Client: What is the target?

Consultant: It is the CRISPR-associated endoribonuclease Cas2 from Rhabdonatronobacter sediminivivens. The site in question combines its N-terminal residues with neighbouring helices and strands.

Client: My binder is a nanobody, and both chains are numbered sequentially.

Target: MAQRLLHVICYDISASRIRGRVAARLEARGVRVQRSVYELWLTTAQARRLGKELSGMLAPGDSLRIYPLSNRSLDRVQTKGPGLAPRALGDVLLF

Starting binder: QVQLVESGGGLVQAGGSLRLSCAASGRGFRAYDMGWFRQAQGKEREFVATIDWFDSSAYYTNSVKGRFTISRDDATNTVYLQMNSLKPEDTAIYYCAATRPSGPRPATRPGDYDYWGQGTQVTVSS

Here is the predicted structure of the unmutated complex.
């Protein structure tokens, strides 16, 4: 079984309905660390499939980036300021 | 918050088959990795199999590879363990478990799992 890496998923989406659908998909498994930034533990194949799924939801002008972090890079991540509170499993908020 | 209820255990002769079911209730079942553990009398709870939330990739302990198959049905919120070619050493209470993944490796230790069922007894006679 391929190992997972932590992936940072960032988006810039104008329409609030599309933004909410993307957020709902990411909230099911990931941790929201900033308003439009999520972290998910995924294999490379899983991340590719998720990227295709999310890309299909976007309108012209929207953008999406997915950054895999190696375990070495993860150890070097710096966190400043207050974070967002984790959401209860199964709850979905639309933004 | 997830509640788990196992069923399908029983008495079976060596070489036989059983299918265990684990019915999950609560929100967000699709976000969980699901696992099966077992505990033989006088022993600690040990890992049997786990199934990934995203694509249902499975990981097994060596002693059950090729004999057991874990699967999940997200439409019915159910996890299965198909047990074939059963041996007396498979005799145990089998537990279903659920967790959200938080690391690079499959969750294979009891401490990795947040939610547990009450267990179902499997007895394999020789």
């Amino acid at each position: 079984m391929a190992q997972r890496l932590l992936h940072v998923i960032c988006y810039d989406i104008s329409a609030s309905r599309i933004r909410g659908r993307v957020a709902a998909r990411l909230e099911a498994r990931g941790v929201r660390v900033q308003r439009s930034v999520y972290e998910l533990w995924l294999t490379t194949a899983q991340a590719r499939r998720l990227g295709k799924e999310l890309s299909g939801m976007l309108a012209p002008g929207d953008s999406l980036r997915i950054y895999p972090l190696s375990n070495r890079s993860l150890d070097r991540v710096q966190t400043k300021g207050p974070g967002l509170a984790p959401r209860a499993l199964g709850d979905v908020l639309l933004f | 918050q997830v509640q788990l209820v196992e069923s399908g255990g029983g008495l079976v002769q060596a070489g036989g088959s059983l299918r265990l079911s684990c019915a999950a209730s609560g929100r967000g079942f699709r976000a969980y990795d699901m696992g099966w553990f077992r505990q033989a009398q006088g022993k600690e709870r040990e890992f049997v199999a786990t199934i990934d939330w995203f694509d249902s990739s499975a990981y097994y302990t060596n002693s059950v590879k090729g004999r057991f198959t874990i699967s999940r049905d997200d439409a019915t919120n159910t996890v299965y363990l198909q047990m074939n070619s059963l041996k007396p050493e498979d005799t145990a209470i089998y537990y279903c478990a659920a967790t959200r993944p938080s690391g690079p490796r499959p969750a294979t230790r009891p401490g990795d799992y947040d939610y547990w069922g009450q267990g179902t007894q499997v007895t394999v006679s020789s």

Consultant: Every structure and outcome here is a computed prediction, plausible but untested by experiment. Each candidate mutates the incumbent, the best binder so far. That is initially your starting design, which has no reliable placement on the target.

Client: Does Ser102 to Thr, in CDR3, impair binding?

Consultant: No, predicted binding stays about the same. Threonine keeps the hydroxyl and adds a methyl group. Neither version docks convincingly, and the incumbent stays.

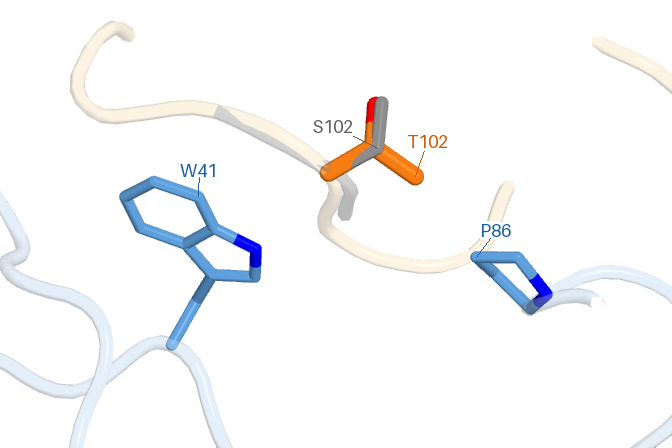
Ser102 to Thr near target Trp41 and Pro86, with the old side chain gray, the new one orange and target residues blue. Dashes in these pictures mark polar contacts in a single prediction; the discussion ignores those that don't recur across predictions.

Client: How does Ser57 to Gln, in CDR2, rank against the incumbent?

Consultant: About level in predicted binding, so it is not kept. The longer polar side chain leaves the placement uncertain.

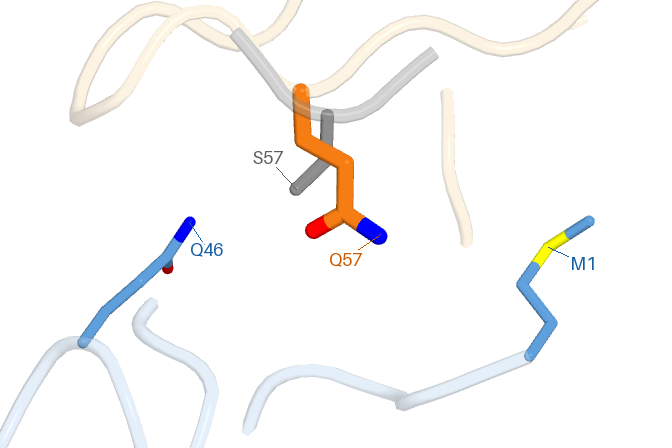
Ser57 to Gln, with target Met1 and Gln46.

Client: Is a candidate with Arg30 to Gln, Phe54 to Leu and Ser57 to Arg worth pursuing?

Consultant: No, it is predicted to bind worse. It moves a positive charge from CDR1 to CDR2 and removes an aromatic ring, but without a settled pose, contacts cannot explain the drop.

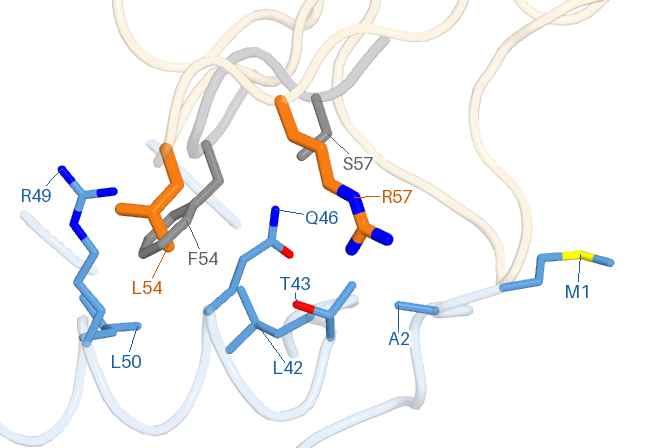
Phe54 to Leu and Ser57 to Arg, with target residues including Leu42, Gln46 and Arg49.

Client: Does Pro104 to Tyr disrupt association?

Consultant: Yes, predicted association weakens. Losing proline may loosen CDR3, though neither version is placed well enough to tell.

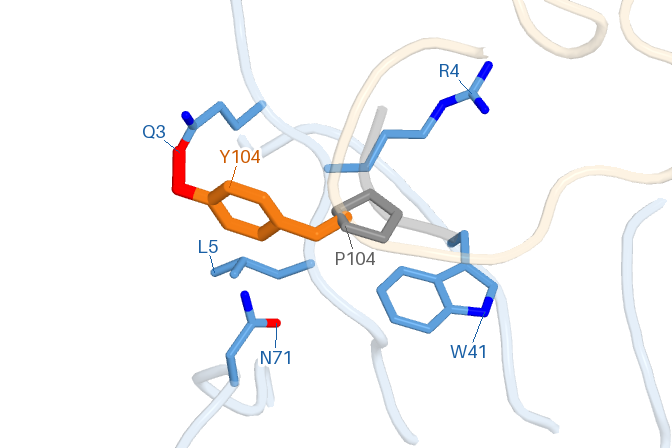
Pro104 to Tyr, with target residues including Gln3, Arg4 and Trp41.

Client: Should I worry that Tyr32 to Lys might wreck binding?

Consultant: Binding is predicted to worsen. A CDR1 ring becomes a flexible, positive side chain, and there is still no dependable interface to interpret.

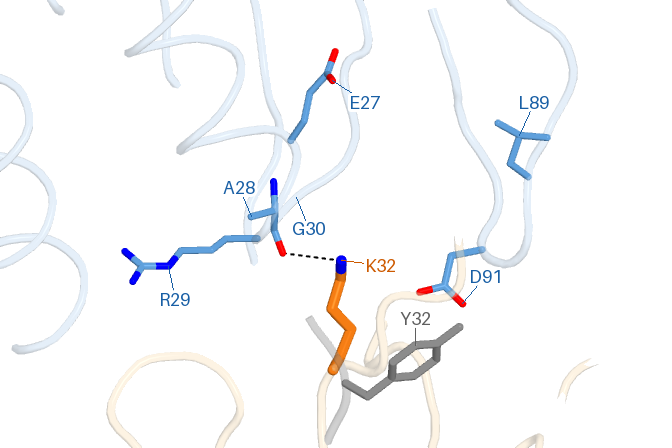
Tyr32 to Lys, with target residues including Glu27, Arg29 and Asp91.

Client: What does Ala31 to Gln do to complex formation?

Consultant: It is predicted to leave it essentially unaffected. The larger CDR1 side chain brings no clear docking, so alanine stays.

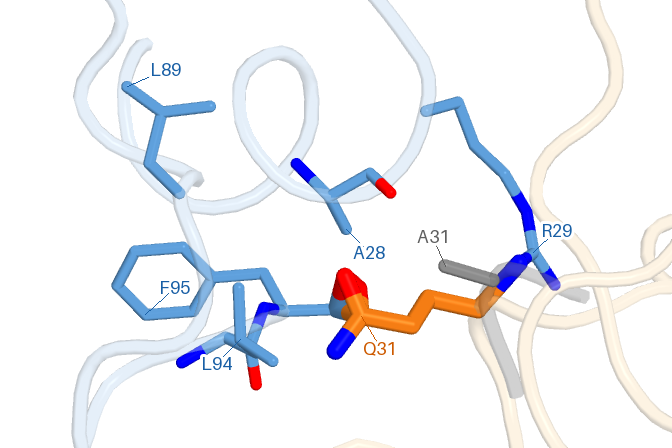
Ala31 to Gln, with target residues including Ala28, Arg29 and Leu89.

Client: Do Tyr32 to Arg, Asp55 to Asn and Arg105 to Gln together impair binding?

Consultant: Yes, the prediction is weaker binding, with the pose unresolved. Both candidates with a positive residue at binder position 32 fare worse, but here charge changes in all three loops, so the cause is open.

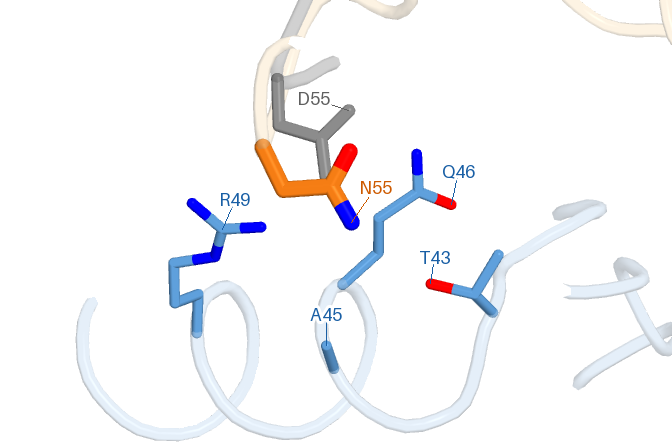
Asp55 to Asn, with target Thr43, Ala45, Gln46 and Arg49.

Client: Where does Trp53 to Asp with Asp55 to Gln rank?

Consultant: Below the incumbent in predicted binding. CDR2 loses a large ring and its negative charge moves, but no trustworthy pose shows which matters. The starting design remains the incumbent.

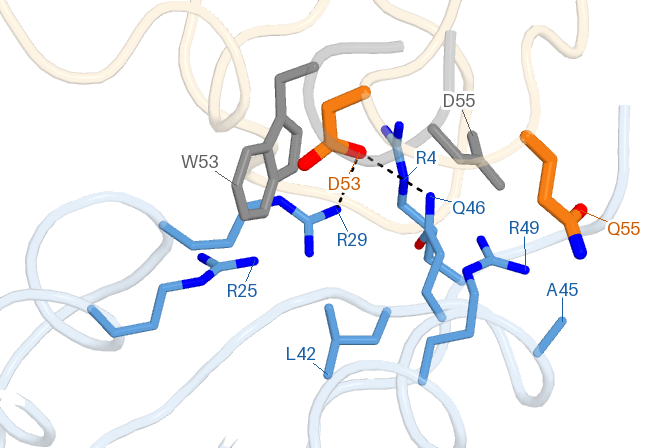
Trp53 to Asp and Asp55 to Gln, with target residues including Arg4, Arg29 and Arg49.

Client: Is the combination of Arg27 to Phe, Trp53 to Tyr and Ser57 to Gln worth pursuing?

Consultant: Yes, it is predicted to bind far better and becomes the incumbent, with all three mutations. A defined pose appears. Binder Tyr53 rests against target Arg4 and Arg29 and hydrogen-bonds to the backbone of target Trp41. Binder Gln57 only grazes target Gln46 and Arg49, while binder Phe27 makes no lasting contact.

Tyrosine seems the likeliest contributor, since its ring can lie along arginine side chains while its hydroxyl reaches a backbone. No candidate tests it alone, however.

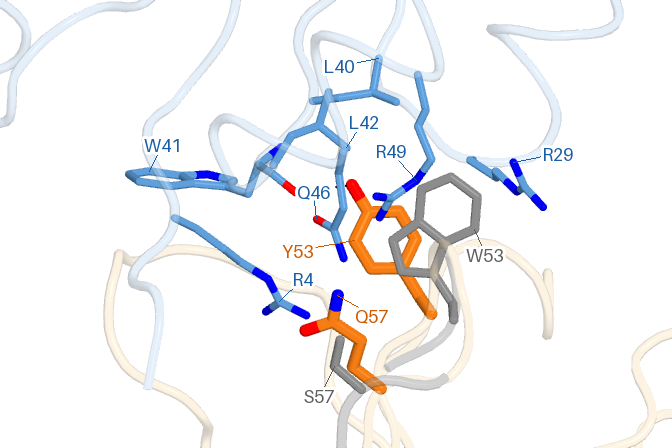
Trp53 to Tyr and Ser57 to Gln, with target residues including Arg4, Arg29, Trp41 and Gln46.

Client: Do Phe54 to Leu, Asp55 to Thr and Pro104 to Tyr disrupt association?

Consultant: Yes, severely in the prediction, and the defined pose is lost. In the incumbent, Phe54 nestles among target Arg29, Leu42, Gln46 and Leu50. Binder Asp55 hydrogen-bonds to target Gln46 and forms a salt bridge with target Arg49. Binder Pro104 touches target Gln3 and makes a backbone-to-backbone hydrogen bond with target Arg4. Shape, charge and loop rigidity change together, so the blame cannot be divided.

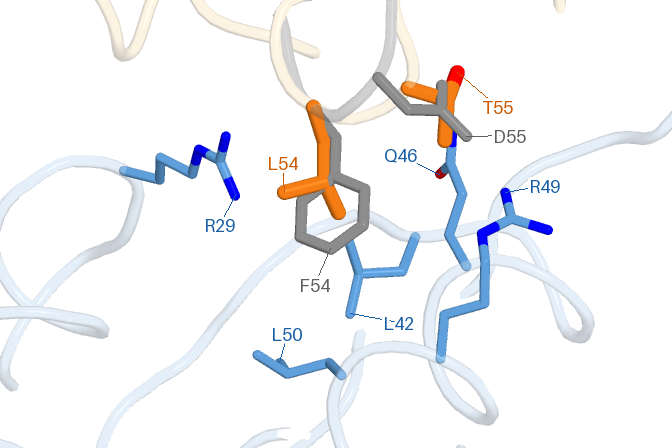
Phe54 to Leu and Asp55 to Thr, laid onto the earlier design's pose, with target Arg29, Leu42, Gln46, Arg49 and Leu50.

Client: Should I worry about Phe27 to Arg with Tyr59 to Ile?

Consultant: No, the pair should enhance binding, and this candidate becomes the incumbent. Binder position 27 has no persistent target contact with either residue. In CDR2, Ile59 lies against target Met1, as the tyrosine does. Isoleucine is a reasonable hydrophobic partner for methionine, but these contacts do not explain the gain. Evidently the improved prediction does not need Phe27.

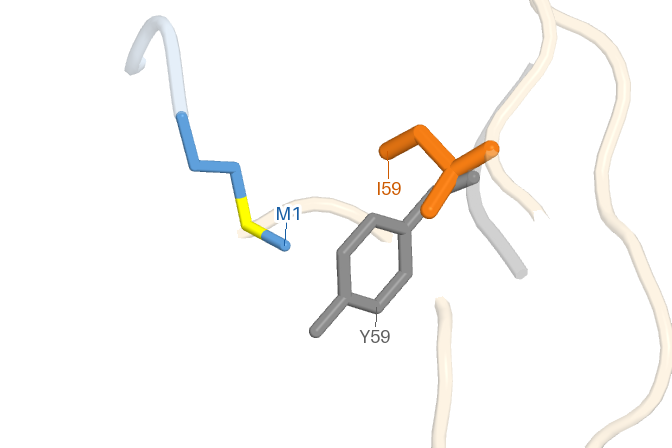
Tyr59 to Ile, with target Met1.

Client: What does Arg105 to Tyr do to complex formation?

Consultant: Complex formation is predicted to be favoured, making this the incumbent. Binder Arg105 has no stable target contact, whereas Tyr105 leans on target Gln3 and hydrogen-bonds through its backbone to target Arg4. Binder Gly103 also gains a backbone bond to that arginine, binder Pro104 meets target Gln3, and binder Tyr53 meets target Trp41.

In exchange, binder Tyr53 and Pro101 leave target Arg4, and binder Arg30 leaves target Ala28. The new ring probably helps seat CDR3 along the target's N-terminus.

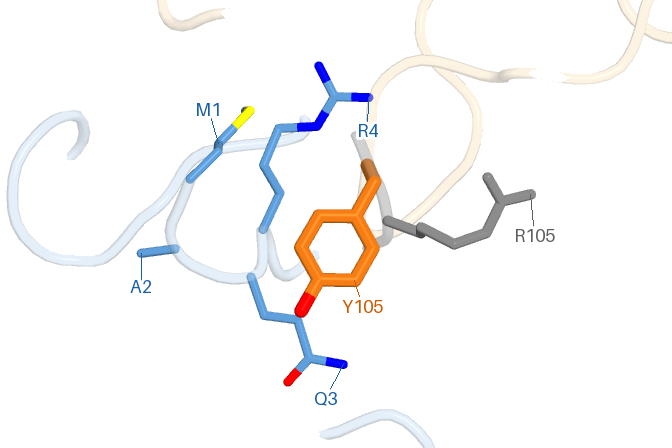
Arg105 to Tyr, with target Met1, Ala2, Gln3 and Arg4.

Client: Does Tyr53 to Glu impair binding?

Consultant: Yes, predicted binding is far worse. Glutamate forms salt bridges with target Arg25 and Arg29, but gives up the ring's fit against target Arg29 and Trp41 and the bond to the Trp41 backbone. Binder Asp52 gains a salt bridge to target Arg29, while binder Asp55 loses target Gln46. Charge pairing apparently cannot replace tyrosine's shape and hydroxyl.

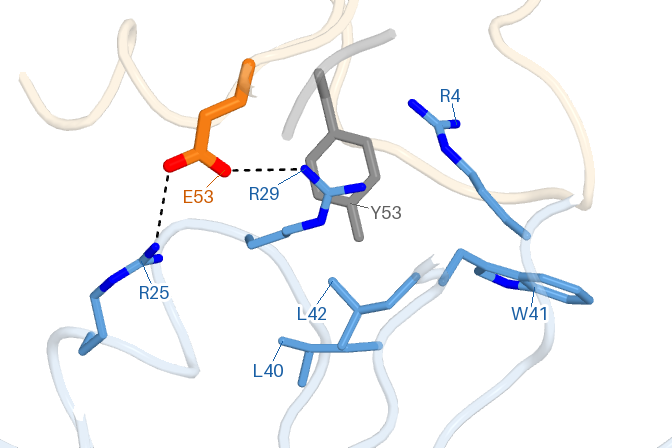
Tyr53 to Glu, with target residues including Arg25, Arg29 and Trp41.

Client: How does Asp52 to Asn with Ser102 to Trp rank?

Consultant: Far below the incumbent in predicted binding. Binder Asp52 touches target Met1, pairs with the charge of target Arg4 and hydrogen-bonds to target Gln46; neutral asparagine merely brushes the latter two. Binder Ser102 hardly reaches target Trp41, whereas tryptophan presses against it and target Arg87. The pose shifts, and binder Asp55 loses target Gln46. Either the missing charge or the added bulk could be responsible.

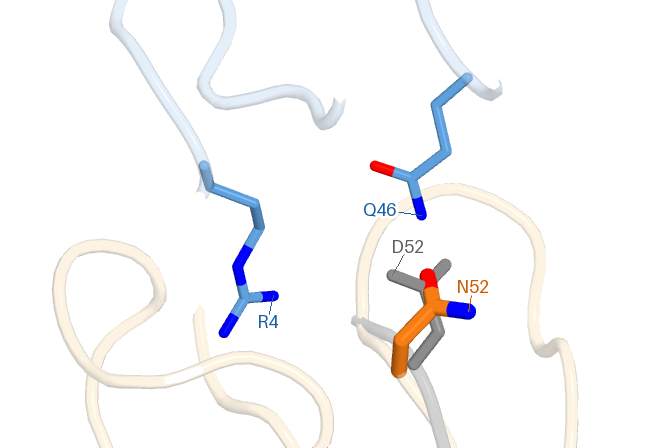
Asp52 to Asn, with the old binder laid onto the new pose, beside target Arg4 and Gln46.

Client: Is Asp55 to Asn alone worth pursuing?

Consultant: No, it is predicted to bind worse. Aspartate's salt bridge to target Arg49 and hydrogen bond to target Gln46 vanish, and asparagine holds no steady contact. Binder Ser56 picks up target Gln46, but binder Asp52 loses its salt bridge to target Arg4. Since asparagine is nearly the same size, the negative charge probably matters here.

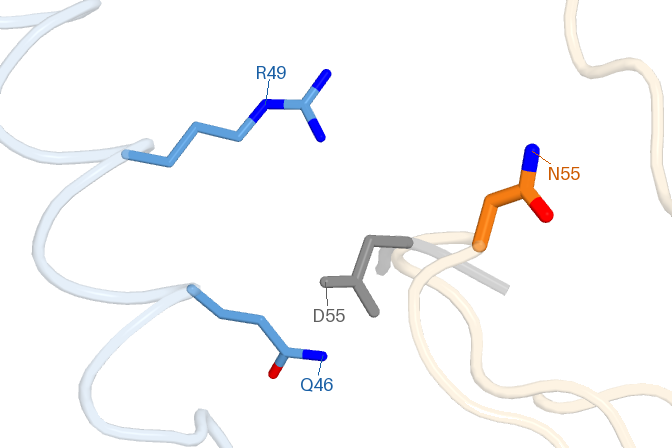
Asp55 to Asn, with target Gln46 and Arg49.

Client: Do Asp33 to Ser, Tyr53 to Trp and Pro104 to Ser disrupt association?

Consultant: Yes, predicted association is much weaker, and the pose shifts. In CDR1, Ser33 offers target Arg4 a hydrogen bond in place of a salt bridge. Binder Trp53 contacts target Arg29 and Leu42 but lacks tyrosine's bond to the target Trp41 backbone. Binder Ser104 hydrogen-bonds to target Gln3 but loses proline's backbone bond with target Arg4. Any of these losses could contribute.

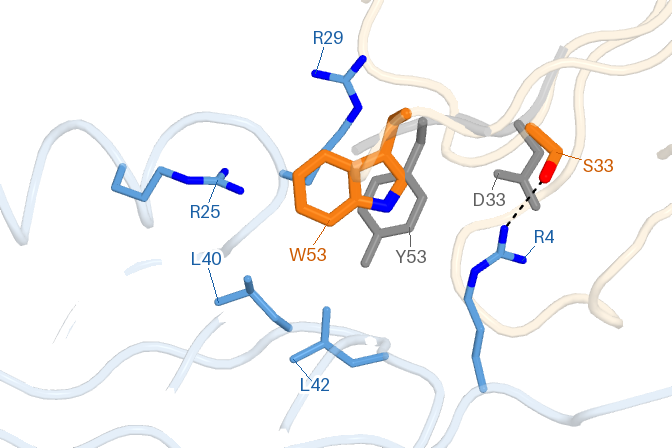
Tyr53 to Trp and Asp33 to Ser, with the old binder laid onto the new pose, beside target residues including Arg4, Arg29 and Leu42.

Client: Should I worry about Pro101 to Met?

Consultant: Yes, binding is predicted to worsen greatly. Proline sits against target Trp41, while methionine contacts target Arg4 instead. Binder Gly103 and Tyr105 lose their backbone bonds to that arginine, and binder Tyr53 slips off target Trp41. Proline's rigid ring likely holds CDR3 in the shape those bonds require.

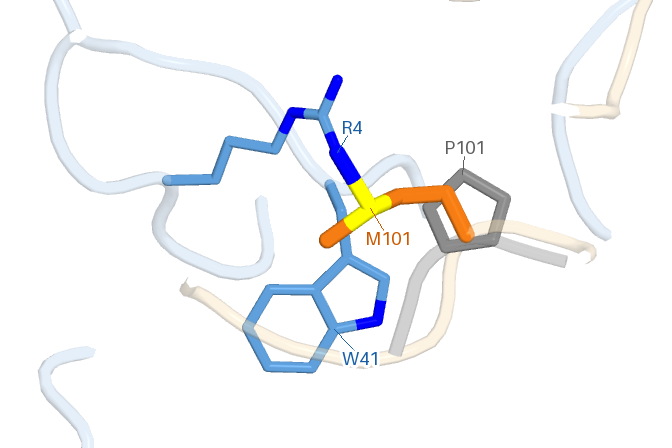
Pro101 to Met, with target Arg4 and Trp41.

Client: What do Tyr53 to Lys and Gly103 to Lys do to complex formation?

Consultant: It is predicted to be strongly disfavoured, with no credible pose left. The incumbent has Tyr53 against target Arg29 and Trp41, and the Gly103 backbone bonded to target Arg4. Lysines may be repelled by these arginines, and replacing glycine may strain the loop, but the mutations are not separated.

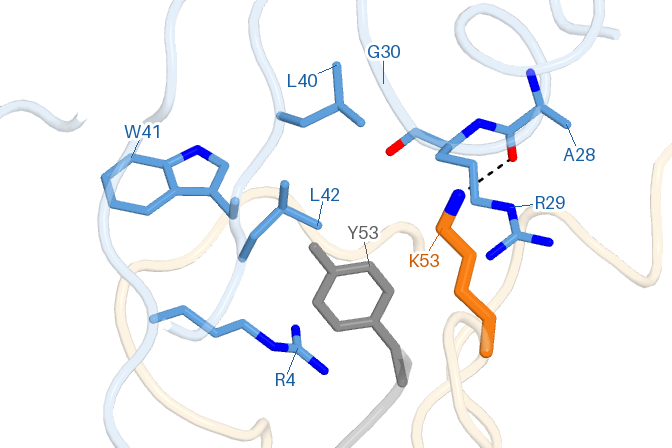
Tyr53 to Lys, with target residues including Arg4, Arg29 and Trp41.

Client: Which design is best overall?

Consultant: The incumbent carrying Trp53 to Tyr, Ser57 to Gln, Tyr59 to Ile and Arg105 to Tyr, with Arg27 restored. It has a confidently modelled interface and is predicted to bind far better than the start.

Final binder: QVQLVESGGGLVQAGGSLRLSCAASGRGFRAYDMGWFRQAQGKEREFVATIDYFDSQAIYTNSVKGRFTISRDDATNTVYLQMNSLKPEDTAIYYCAATRPSGPYPATRPGDYDYWGQGTQVTVSS

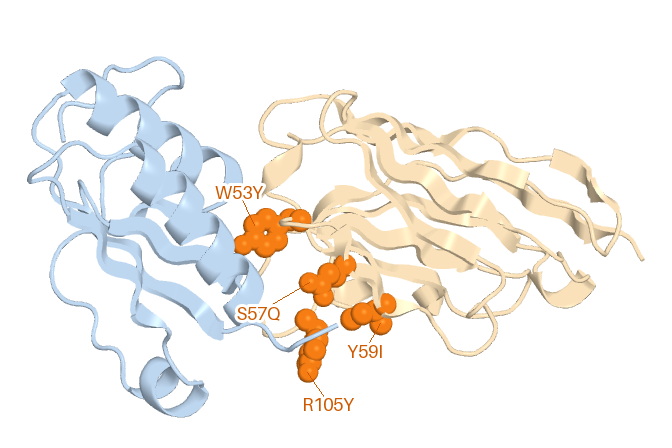
The whole final complex, with the target pale blue, the binder pale orange and side chains that differ from the start as orange spheres.

Client: So what does this target want from a binder?

Consultant: The predictions favour acidic and aromatic side chains fitted around its arginines. Binder Asp33 and Asp52 pair with target Arg4, and binder Asp55 with target Arg49; only Asp55 is tested alone. Binder position 53 suits tyrosine, lying against target Arg29 and bonding to the target Trp41 backbone, while binder Phe54 supplies a hydrophobic ring beside target Leu42 and Leu50.

In CDR3, they favour rigid Pro101 against target Trp41, then Gly103, Pro104 and Tyr105 presenting their backbone to target Arg4, with the proline and tyrosine rings against target Gln3.

They argue against neutralising the binder's interface aspartates, placing a charge at position 53, or replacing prolines 101 and 104. Extra salt bridges or bulk are not expected to help if they displace these contacts.